# Mutating a minibinder against SoxS

The target, regulatory protein SoxS from Rhodobacterales: MFHPLRKTAHRLATAAVVLCATIGGTAPVWAAELLMVEQPGCSWCARWNEEIAPIYPKTAEGAFAPLRRADLRALPDDVALSRRVTFTPTFLIVDQGREMARLEGYPGEDFFWPLLTQLLQQHTSFDPETAQRPTPAPDTAADHNG

The starting 84-residue binder: DEDEEDVRELYRDFKEFLQRVFRDDDFVENQLSQFKLLRKRNPSAIPRYMENEAEQILEQMDFSEEDREEYEEFVDRIRRYRRQ

Folding the sequences together gives this model.
Amino acid sequence: MFHPLRKTAHRLATAAVVLCATIGGTAPVWAAELLMVEQPGCSWCARWNEEIAPIYPKTAEGAFAPLRRADLRALPDDVALSRRVTFTPTFLIVDQGREMARLEGYPGEDFFWPLLTQLLQQHTSFDPETAQRPTPAPDTAADHNG
Amino acid sequence: DEDEEDVRELYRDFKEFLQRVFRDDDFVENQLSQFKLLRKRNPSAIPRYMENEAEQILEQMDFSEEDREEYEEFVDRIRRYRRQ
């Protein structure tokens, strides 16, 4: 006594559930990281923390390349550096664990943004226009380019 | 006539400052690339950029007393130019 046809209906129902589940799970991570290398007693690191850090995550650049911090004497081993870091602050644009570019020094707020934006545009997939079409979270996102 | 020669001299001295302090050609090239980009975008702001970078370098690097006095005088020249 065999029940061959009842199991066919179960497989169809299971397949439909699996197909629905797979549609929602494959977003690639396209964001770079901005790795800030800092150290205790670095006054220009403190200036960046006062002038930029509060607004950085609210910007298109900050959404694309979230801030990561490291101490000069304890650099992460999951990043392939192009060369040693000998100066603080140093900002590394990291993509897929590799340094793509760097900004050495913090020259002040008026100079940081054009330098950062240029490096992101030249070395990553960053595009200021498409990055300004944010996910719904930032209703108050600032537009740096005017 | 205060004077295009003074500004050119400041720019030349900033490049020499970087080259003398940093024997790492890659760091100097990166600093000069940053300088050139900003100079192209906003040339009138470059003296402030030079001052800010030189101050960071003076804070972090070790110098002989003679070199430090020379580099501090360079920063003071930038400040005087900016106050015009």

The binder's second and third helices cover hydrophobic target residues, including Trp44, Phe87, Pro107, Phe111 and Leu115, and exposed target backbone at Thr88, Glu104 and Tyr106. All structures and binding outcomes here are computed, not measured.

Every mutation is in the binder. Each mutant is built on the best design so far and replaces it only if predicted to be better.

## Arginine 41 to tryptophan, glutamate 53 to threonine, isoleucine 57 to glycine

Arg41 touches target Pro114, Glu53 grazes target residues 104–107, and Ile57 meets target Phe87. What happens to binding?

It likely stays put. Trp41 adds target Phe111, while Thr53 and Gly57 touch little. Binder Met61 reaches target Phe87, perhaps compensating for the isoleucine.

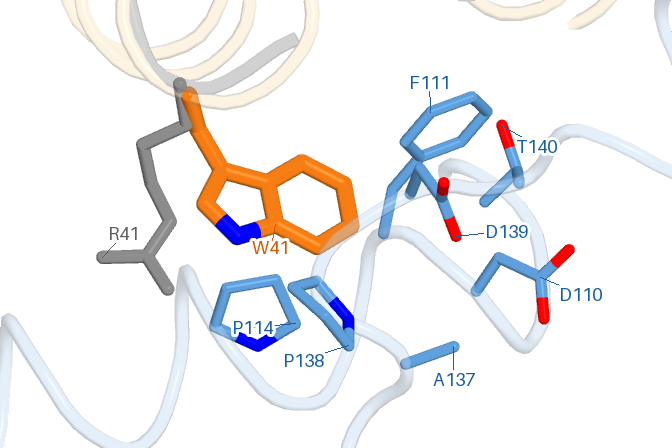
Arginine 41 (gray) to tryptophan (orange), with target Phe111 and Pro114 (blue). Only one of the repeated predictions is pictured each time, with dashes for its possible hydrogen bonds; the text counts only contacts that most of the models share.

## Phenylalanine 35 to alanine, glutamate 53 to methionine, glutamine 60 to asparagine

Phe35 and Glu53 lack firm target contacts; Gln60 touches target Phe87 and Thr88, hydrogen-bonding to the latter's backbone and side chain. Do these mutations help or harm?

They harm predicted binding. Met53 gains target Pro107. Asn60 keeps both bonds but packs less, and losing Phe35 might disturb the binder's fold.

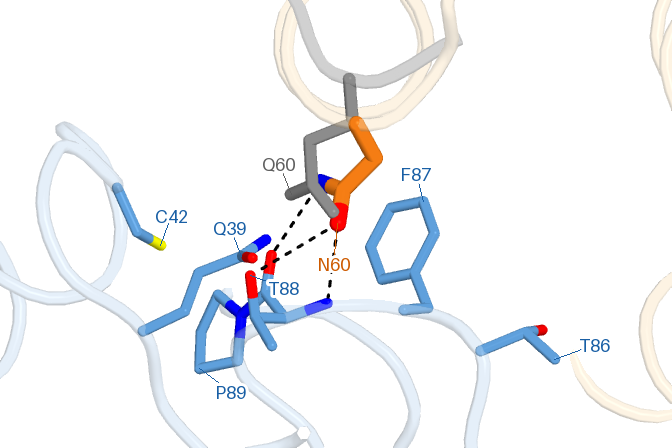
Glutamine 60 to asparagine, beside target Phe87 and Thr88.

## Leucine 37 to arginine, glutamate 53 to serine, glutamine 60 to arginine

Leu37 lies against target Leu115 and Gln118, Glu53 is peripheral, and Gln60 holds target Thr88. This mutant binds better: agree or disagree?

Disagree; it is predicted to bind worse. Arg37 keeps its neighbours, but Arg60 trades its bonds to target Thr88 for target Gln39, probably a poor exchange.

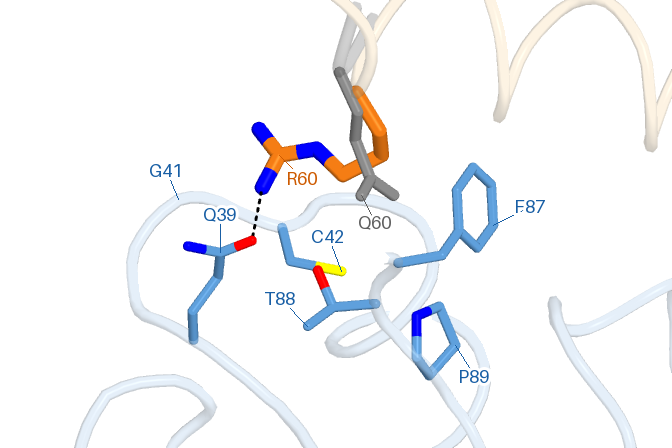
Glutamine 60 to arginine, near target Gln39 and Thr88.

## Tyrosine 49 to phenylalanine, asparagine 52 to aspartate, glutamine 60 to asparagine

Tyr49 covers target Pro107 and Phe111, Asn52 bonds to that proline's backbone, and Gln60 to target Thr88. How does recognition fare?

Predicted recognition suffers greatly. Phe49 loses Phe111, Asn60 its bond to Thr88's side chain, and Asp52 the backbone bond, plausibly because aspartate cannot donate a hydrogen to a carbonyl.

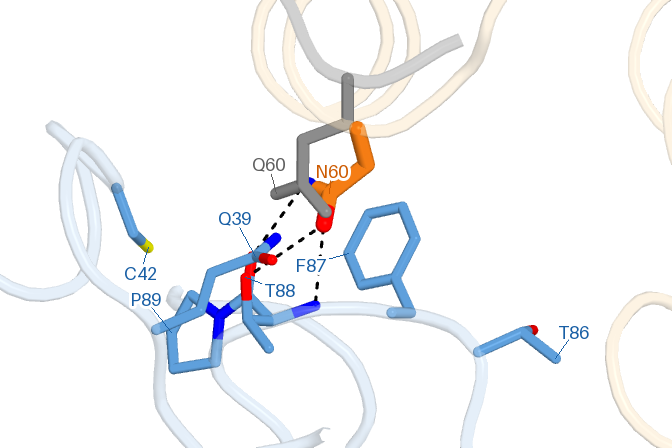
Glutamine 60 to asparagine, with target Phe87 and Thr88.

## Aspartate 26 to glutamine, glutamine 34 to phenylalanine, glutamine 56 to isoleucine

Asp26 touches target Arg83; Gln34 and Gln56 bond to target backbone at Glu104 and Tyr106, respectively. What becomes of binding?

It likely falls sharply. Phe34 and Ile56 find additional packing, but neither side chain can hydrogen-bond, probably leaving target backbone covered without polar partners.

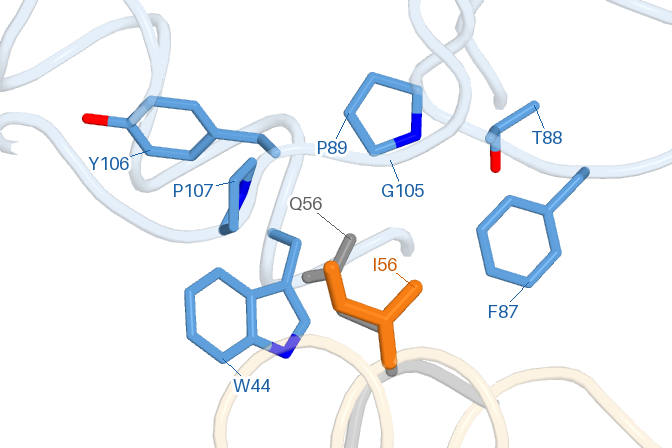
Glutamine 56 to isoleucine, among target Trp44, Phe87 and Tyr106.

## Leucine 38 to tyrosine, isoleucine 57 to serine, glutamate 59 to phenylalanine

Leu38 rests on target Phe111 and Leu115, Ile57 on target Phe87; Glu59 bonds to target Ser43. Helpful or harmful?

Very harmful, in the prediction. Tyr38 exchanges Leu115 for target Pro114, Ser57 scarcely reaches Phe87, and Phe59 replaces its bond with packing. Poorer hydrophobic coverage may be responsible.

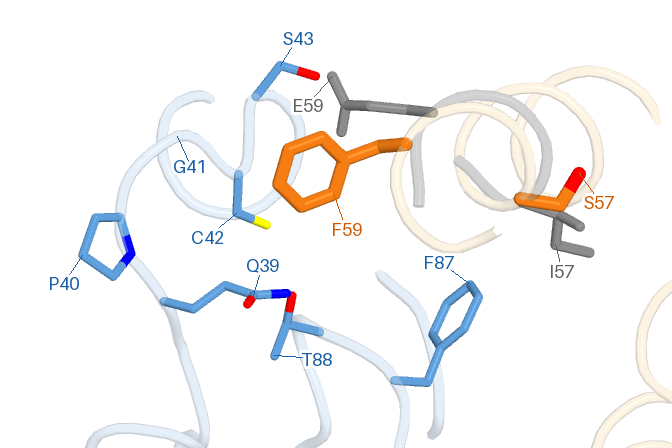
Glutamate 59 to phenylalanine and isoleucine 57 to serine, near target Ser43 and Phe87.

## Phenylalanine 22 to alanine, asparagine 30 to leucine, alanine 45 to methionine

Phe22 has no lasting target contact, Asn30 bonds to target Glu104, and Ala45 touches target Phe111. Is this a better binder?

No, predicted binding is worse. Met45 retains Phe111, while Leu30 meets target Arg102 and Glu104 without bonding. The contacts single out no cause.

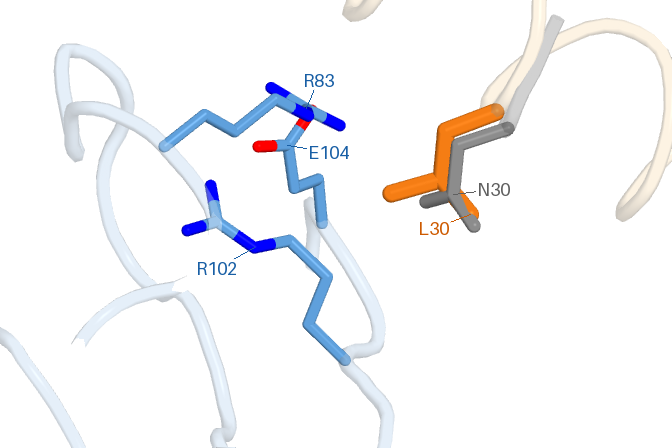
Asparagine 30 to leucine, beside target Arg102 and Glu104.

## Phenylalanine 27 to glutamine, leucine 37 to methionine, glutamate 55 to methionine

Phe27 contacts target Phe87 and Glu104, Leu37 meets target Leu115 and Gln118, and Glu55 brushes target Trp44. How is recognition affected?

Predicted recognition improves, and all three mutations carry forward. Gln27 touches target Arg83 and bonds to target Thr86; the methionines keep their predecessors' contacts. Binder Glu59 gains a bond to target Trp44. The new bonds may outweigh those lost at Glu104, though no mutation can be credited alone.

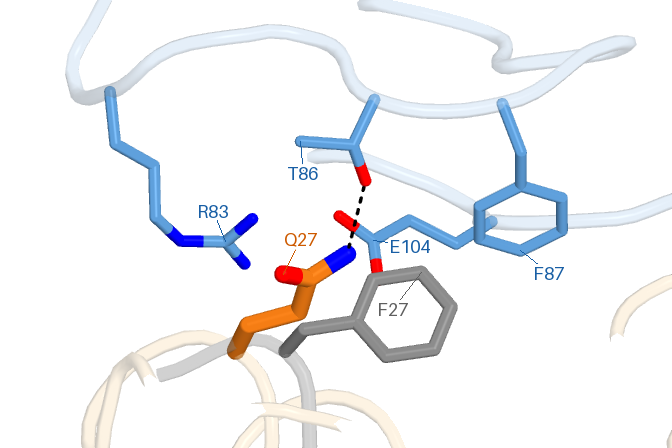
Phenylalanine 27 to glutamine, near target Arg83 and Thr86.

## Asparagine 30 to tyrosine, glutamine 31 to threonine, arginine 41 to tyrosine

Asn30 now only skims the target, Gln31 bonds to target Glu104, and Arg41 touches target Pro114. Where does binding go?

Likely far down. Tyr30 bonds to target Arg102's backbone and Tyr41 retains Pro114, but Thr31 seems too short to hold Glu104.

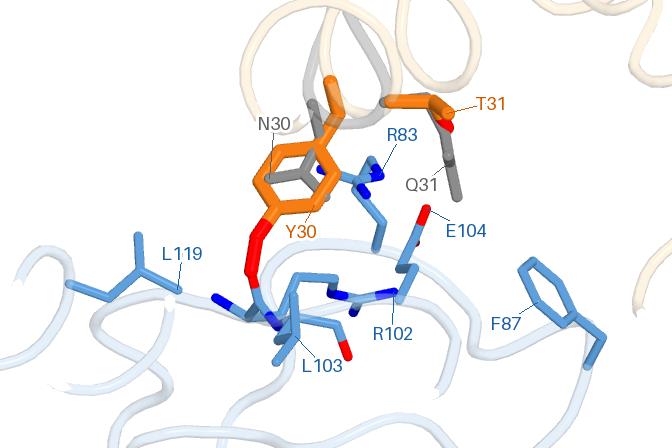
Asparagine 30 to tyrosine and glutamine 31 to threonine, with target Arg102 and Glu104.

## Phenylalanine 22 to tyrosine, asparagine 30 to aspartate, leucine 38 to arginine

Phe22 and Asn30 offer little contact; Leu38 covers target Phe111 and Leu115. Does the change help or harm?

It greatly harms predicted binding, although Asp30 forms a salt bridge with target Arg83. Arg38 brings charge onto a hydrophobic patch and binder Gln34 loses target Glu104's backbone, both plausible costs.

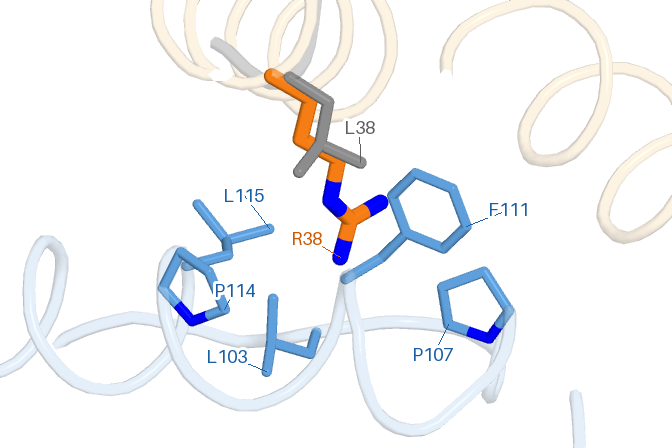
Leucine 38 to arginine, against target Phe111 and Leu115.

## Phenylalanine 22 to leucine, glutamine 31 to methionine, leucine 38 to alanine

Phe22 lacks a steady target partner, Gln31 bonds to target Glu104, and Leu38 spans target Phe111 and Leu115. Would you agree that this mutant binds better?

The prediction says about equal. Met31 merely touches Glu104, and Ala38 keeps only Phe111. New bonds from binder Gln27 and Asn30 to Glu104 may compensate.

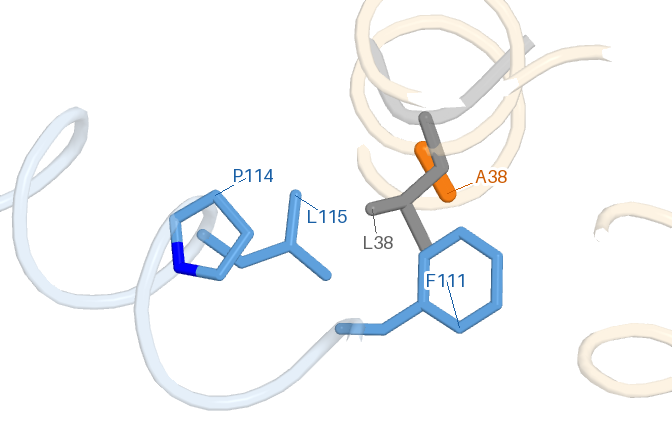
Leucine 38 to alanine, beside target Phe111 and Leu115.

## Glutamine 31 to phenylalanine, arginine 48 to tyrosine, glutamate 59 to leucine

Gln31 bonds to target Glu104, Arg48 pairs with target Asp110, and Glu59 bonds to target Ser43 and Trp44. What is the effect on recognition?

It is predicted to suffer. Phe31 and Leu59 offer only packing, and Tyr48 disengages. Losing the salt bridge and hydrogen bonds probably matters.

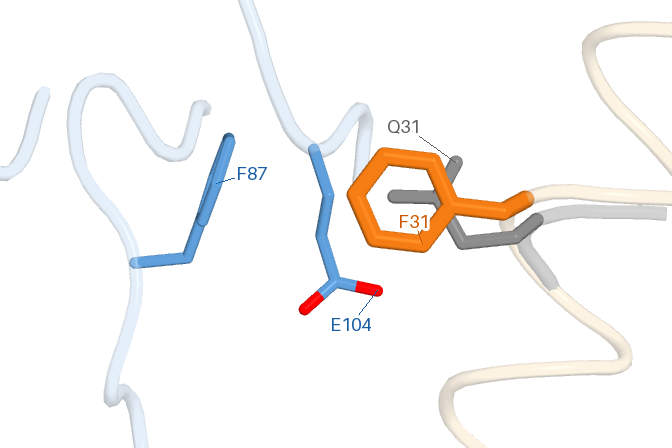
Glutamine 31 to phenylalanine, with target Phe87 and Glu104.

## Glutamine 27 to tyrosine, arginine 48 to glycine, methionine 55 to arginine

Gln27 bonds to target Thr86, Arg48 engages target Asp110 and Phe111, and Met55 grazes target Trp44. What happens to binding?

It likely drops steeply. Tyr27 shifts to target Glu104, Gly48 has no side chain for Asp110, and Arg55 stays peripheral. The lost polar pairings are likely causes.

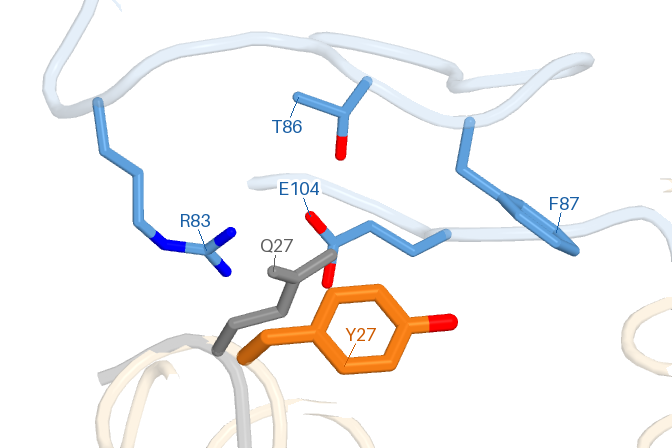
Glutamine 27 to tyrosine, near target Thr86 and Glu104.

## Methionine 37 to phenylalanine, leucine 38 to phenylalanine, glutamine 60 to leucine

Met37 and Leu38 share target Leu115, while Gln60 bonds to target Thr88. Help or harm?

Severe harm is predicted. Both rings add target Pro114, but Leu60 cannot bond to Thr88. That loss, or bulk at binder position 38, may outweigh the packing.

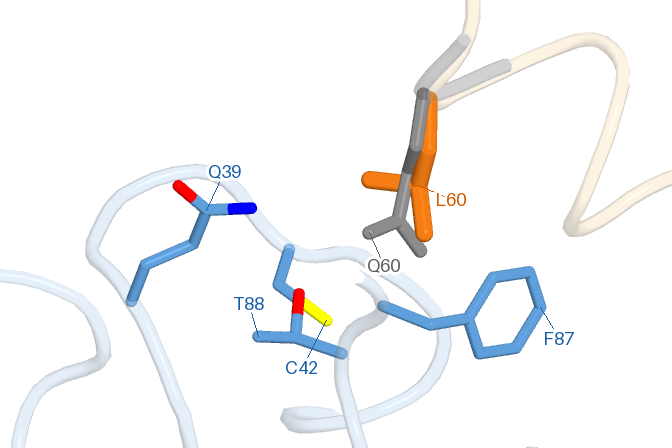
Glutamine 60 to leucine, beside target Phe87 and Thr88.

## Glutamine 27 to tyrosine, asparagine 30 to arginine, methionine 55 to phenylalanine

Gln27 bonds to target Thr86; Asn30 and Met55 make glancing contacts. Does a claim of better binding hold?

No, predicted binding is far worse. Tyr27 loses Thr86, and Phe55 adds little. Arg30 pairs with target Glu104 but approaches target Arg83 and Arg102, which probably repel it.

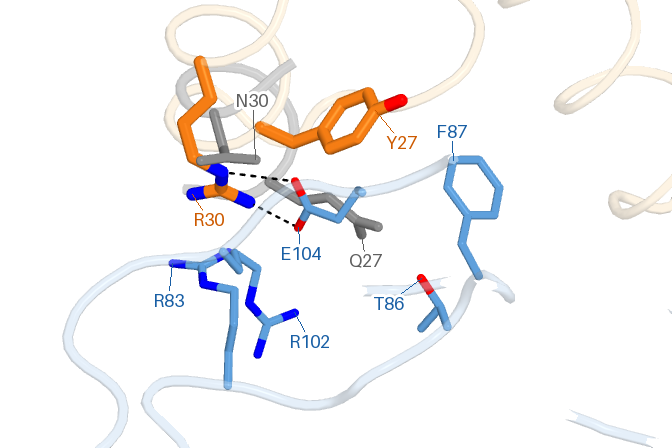
Glutamine 27 to tyrosine and asparagine 30 to arginine, near target Arg83, Arg102 and Glu104.

## Glutamine 34 to arginine, leucine 38 to phenylalanine, glutamine 56 to asparagine

Gln34 and Gln56 bond to target backbone at Glu104 and Tyr106; Leu38 touches target Phe111 and Leu115. How does recognition respond?

Modelled recognition suffers badly. Arg34 keeps its bond, Phe38 adds target Pro114, and Asn56 loses Tyr106. The missing bond or crowding around Leu115 could be responsible.

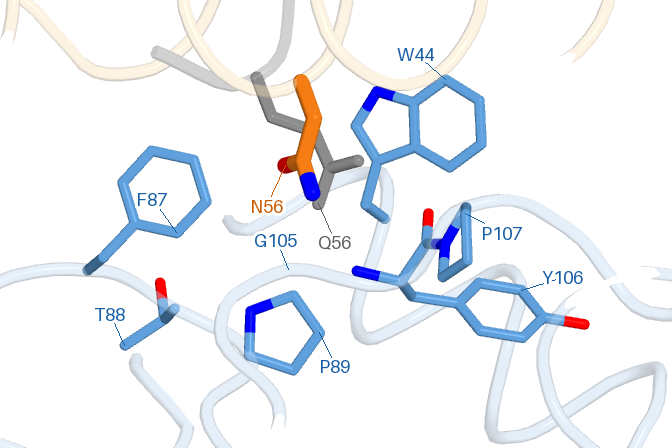
Glutamine 56 to asparagine, among target Trp44, Phe87 and Tyr106.

## Tyrosine 49 to phenylalanine, asparagine 52 to alanine, glutamine 60 to asparagine

Tyr49 and Asn52 contact target Pro107, and Gln60 holds target Thr88. Which way does binding move?

Likely far down. Packing largely survives, but Ala52 loses the bond to Pro107's backbone and Asn60 that to Thr88's side chain, suggesting that packing alone is insufficient.

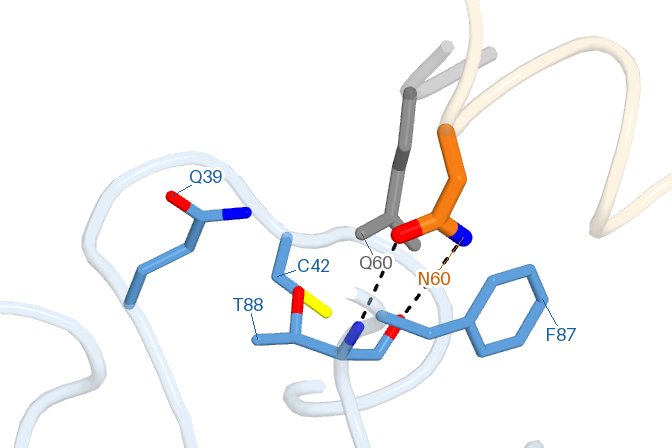
Glutamine 60 to asparagine, near target Phe87 and Thr88.

## Methionine 37 to phenylalanine, glutamine 56 to asparagine, glutamine 60 to serine

Met37 touches target Leu115 and Gln118; Gln56 and Gln60 bond to target Tyr106 and Thr88, respectively. Do these mutations help or harm?

They help predicted binding and are kept. Phe37 adds target Pro114. Asn56 bonds to the backbones of both Thr88 and Tyr106, while Ser60 retains Thr88's backbone. Binder Met55 and Met61 settle against target Trp44 and Phe87. Asn56 lacked these bonds alongside Gln60, so a smaller neighbour may let it fit.

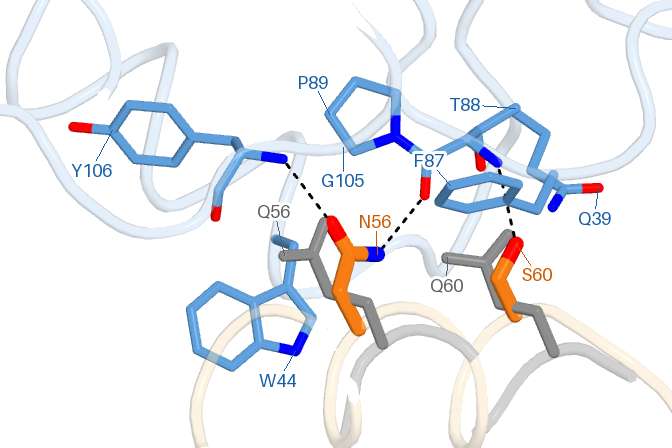
Glutamine 56 to asparagine and glutamine 60 to serine, with target Thr88 and Tyr106.

## Asparagine 30 to serine, glutamine 34 to threonine, arginine 41 to tyrosine

Asn30 skims the target, Gln34 bonds to target Glu104's backbone, and Arg41 meets target Pro114. Binding improves: agree or disagree?

Disagree; it is expected to worsen. Ser30 bonds to target Arg83 and Glu104, and Tyr41 keeps Pro114. However, Thr34 seems too short for the backbone bond, and binder Gln31 also loses its bond to Glu104.

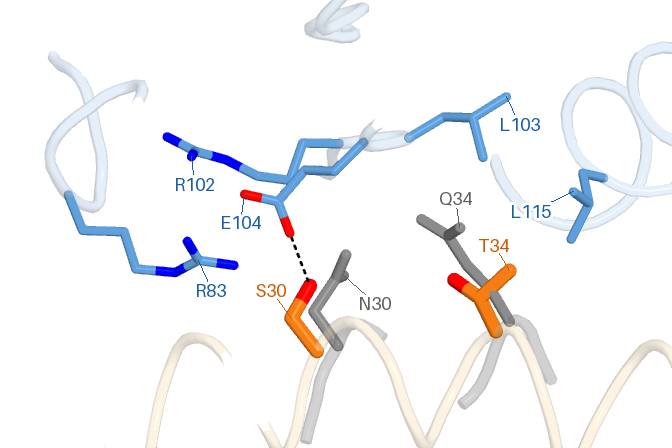
Glutamine 34 to threonine and asparagine 30 to serine, near target Arg83 and Glu104.

## What SoxS wants from a binder

The best design overall carries Gln27, Phe37, Met55, Asn56 and Ser60: DEDEEDVRELYRDFKEFLQRVFRDDDQVENQLSQFKFLRKRNPSAIPRYMENEAMNILESMDFSEEDREEYEEFVDRIRRYRRQ

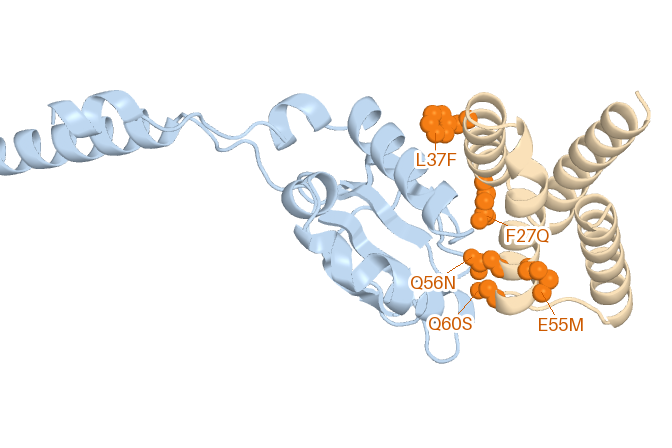
The final complex, target pale blue and binder pale orange, with mutated side chains as orange spheres.

The predictions favor polar side chains that reach target backbone: binder Gln34 to Glu104, Asn52 to Pro107, Asn56 to Thr88 and Tyr106, and Ser60 to Thr88. Around these, binder Gln27, Gln31 and Glu59 supply further hydrogen bonds, and Arg48 pairs with target Asp110.

They also favor hydrophobic cover, with binder Phe37, Leu38 and Tyr49 over the target's Pro107–Leu115 stretch, and binder Met55, Ile57 and Met61 against target Trp44 or Phe87.

They disfavor trading backbone bonds for packing, enlarging binder position 38, removing Arg48, or placing positive charge near target Arg83 and Arg102. Because mutations came in groups, each preference remains an inference.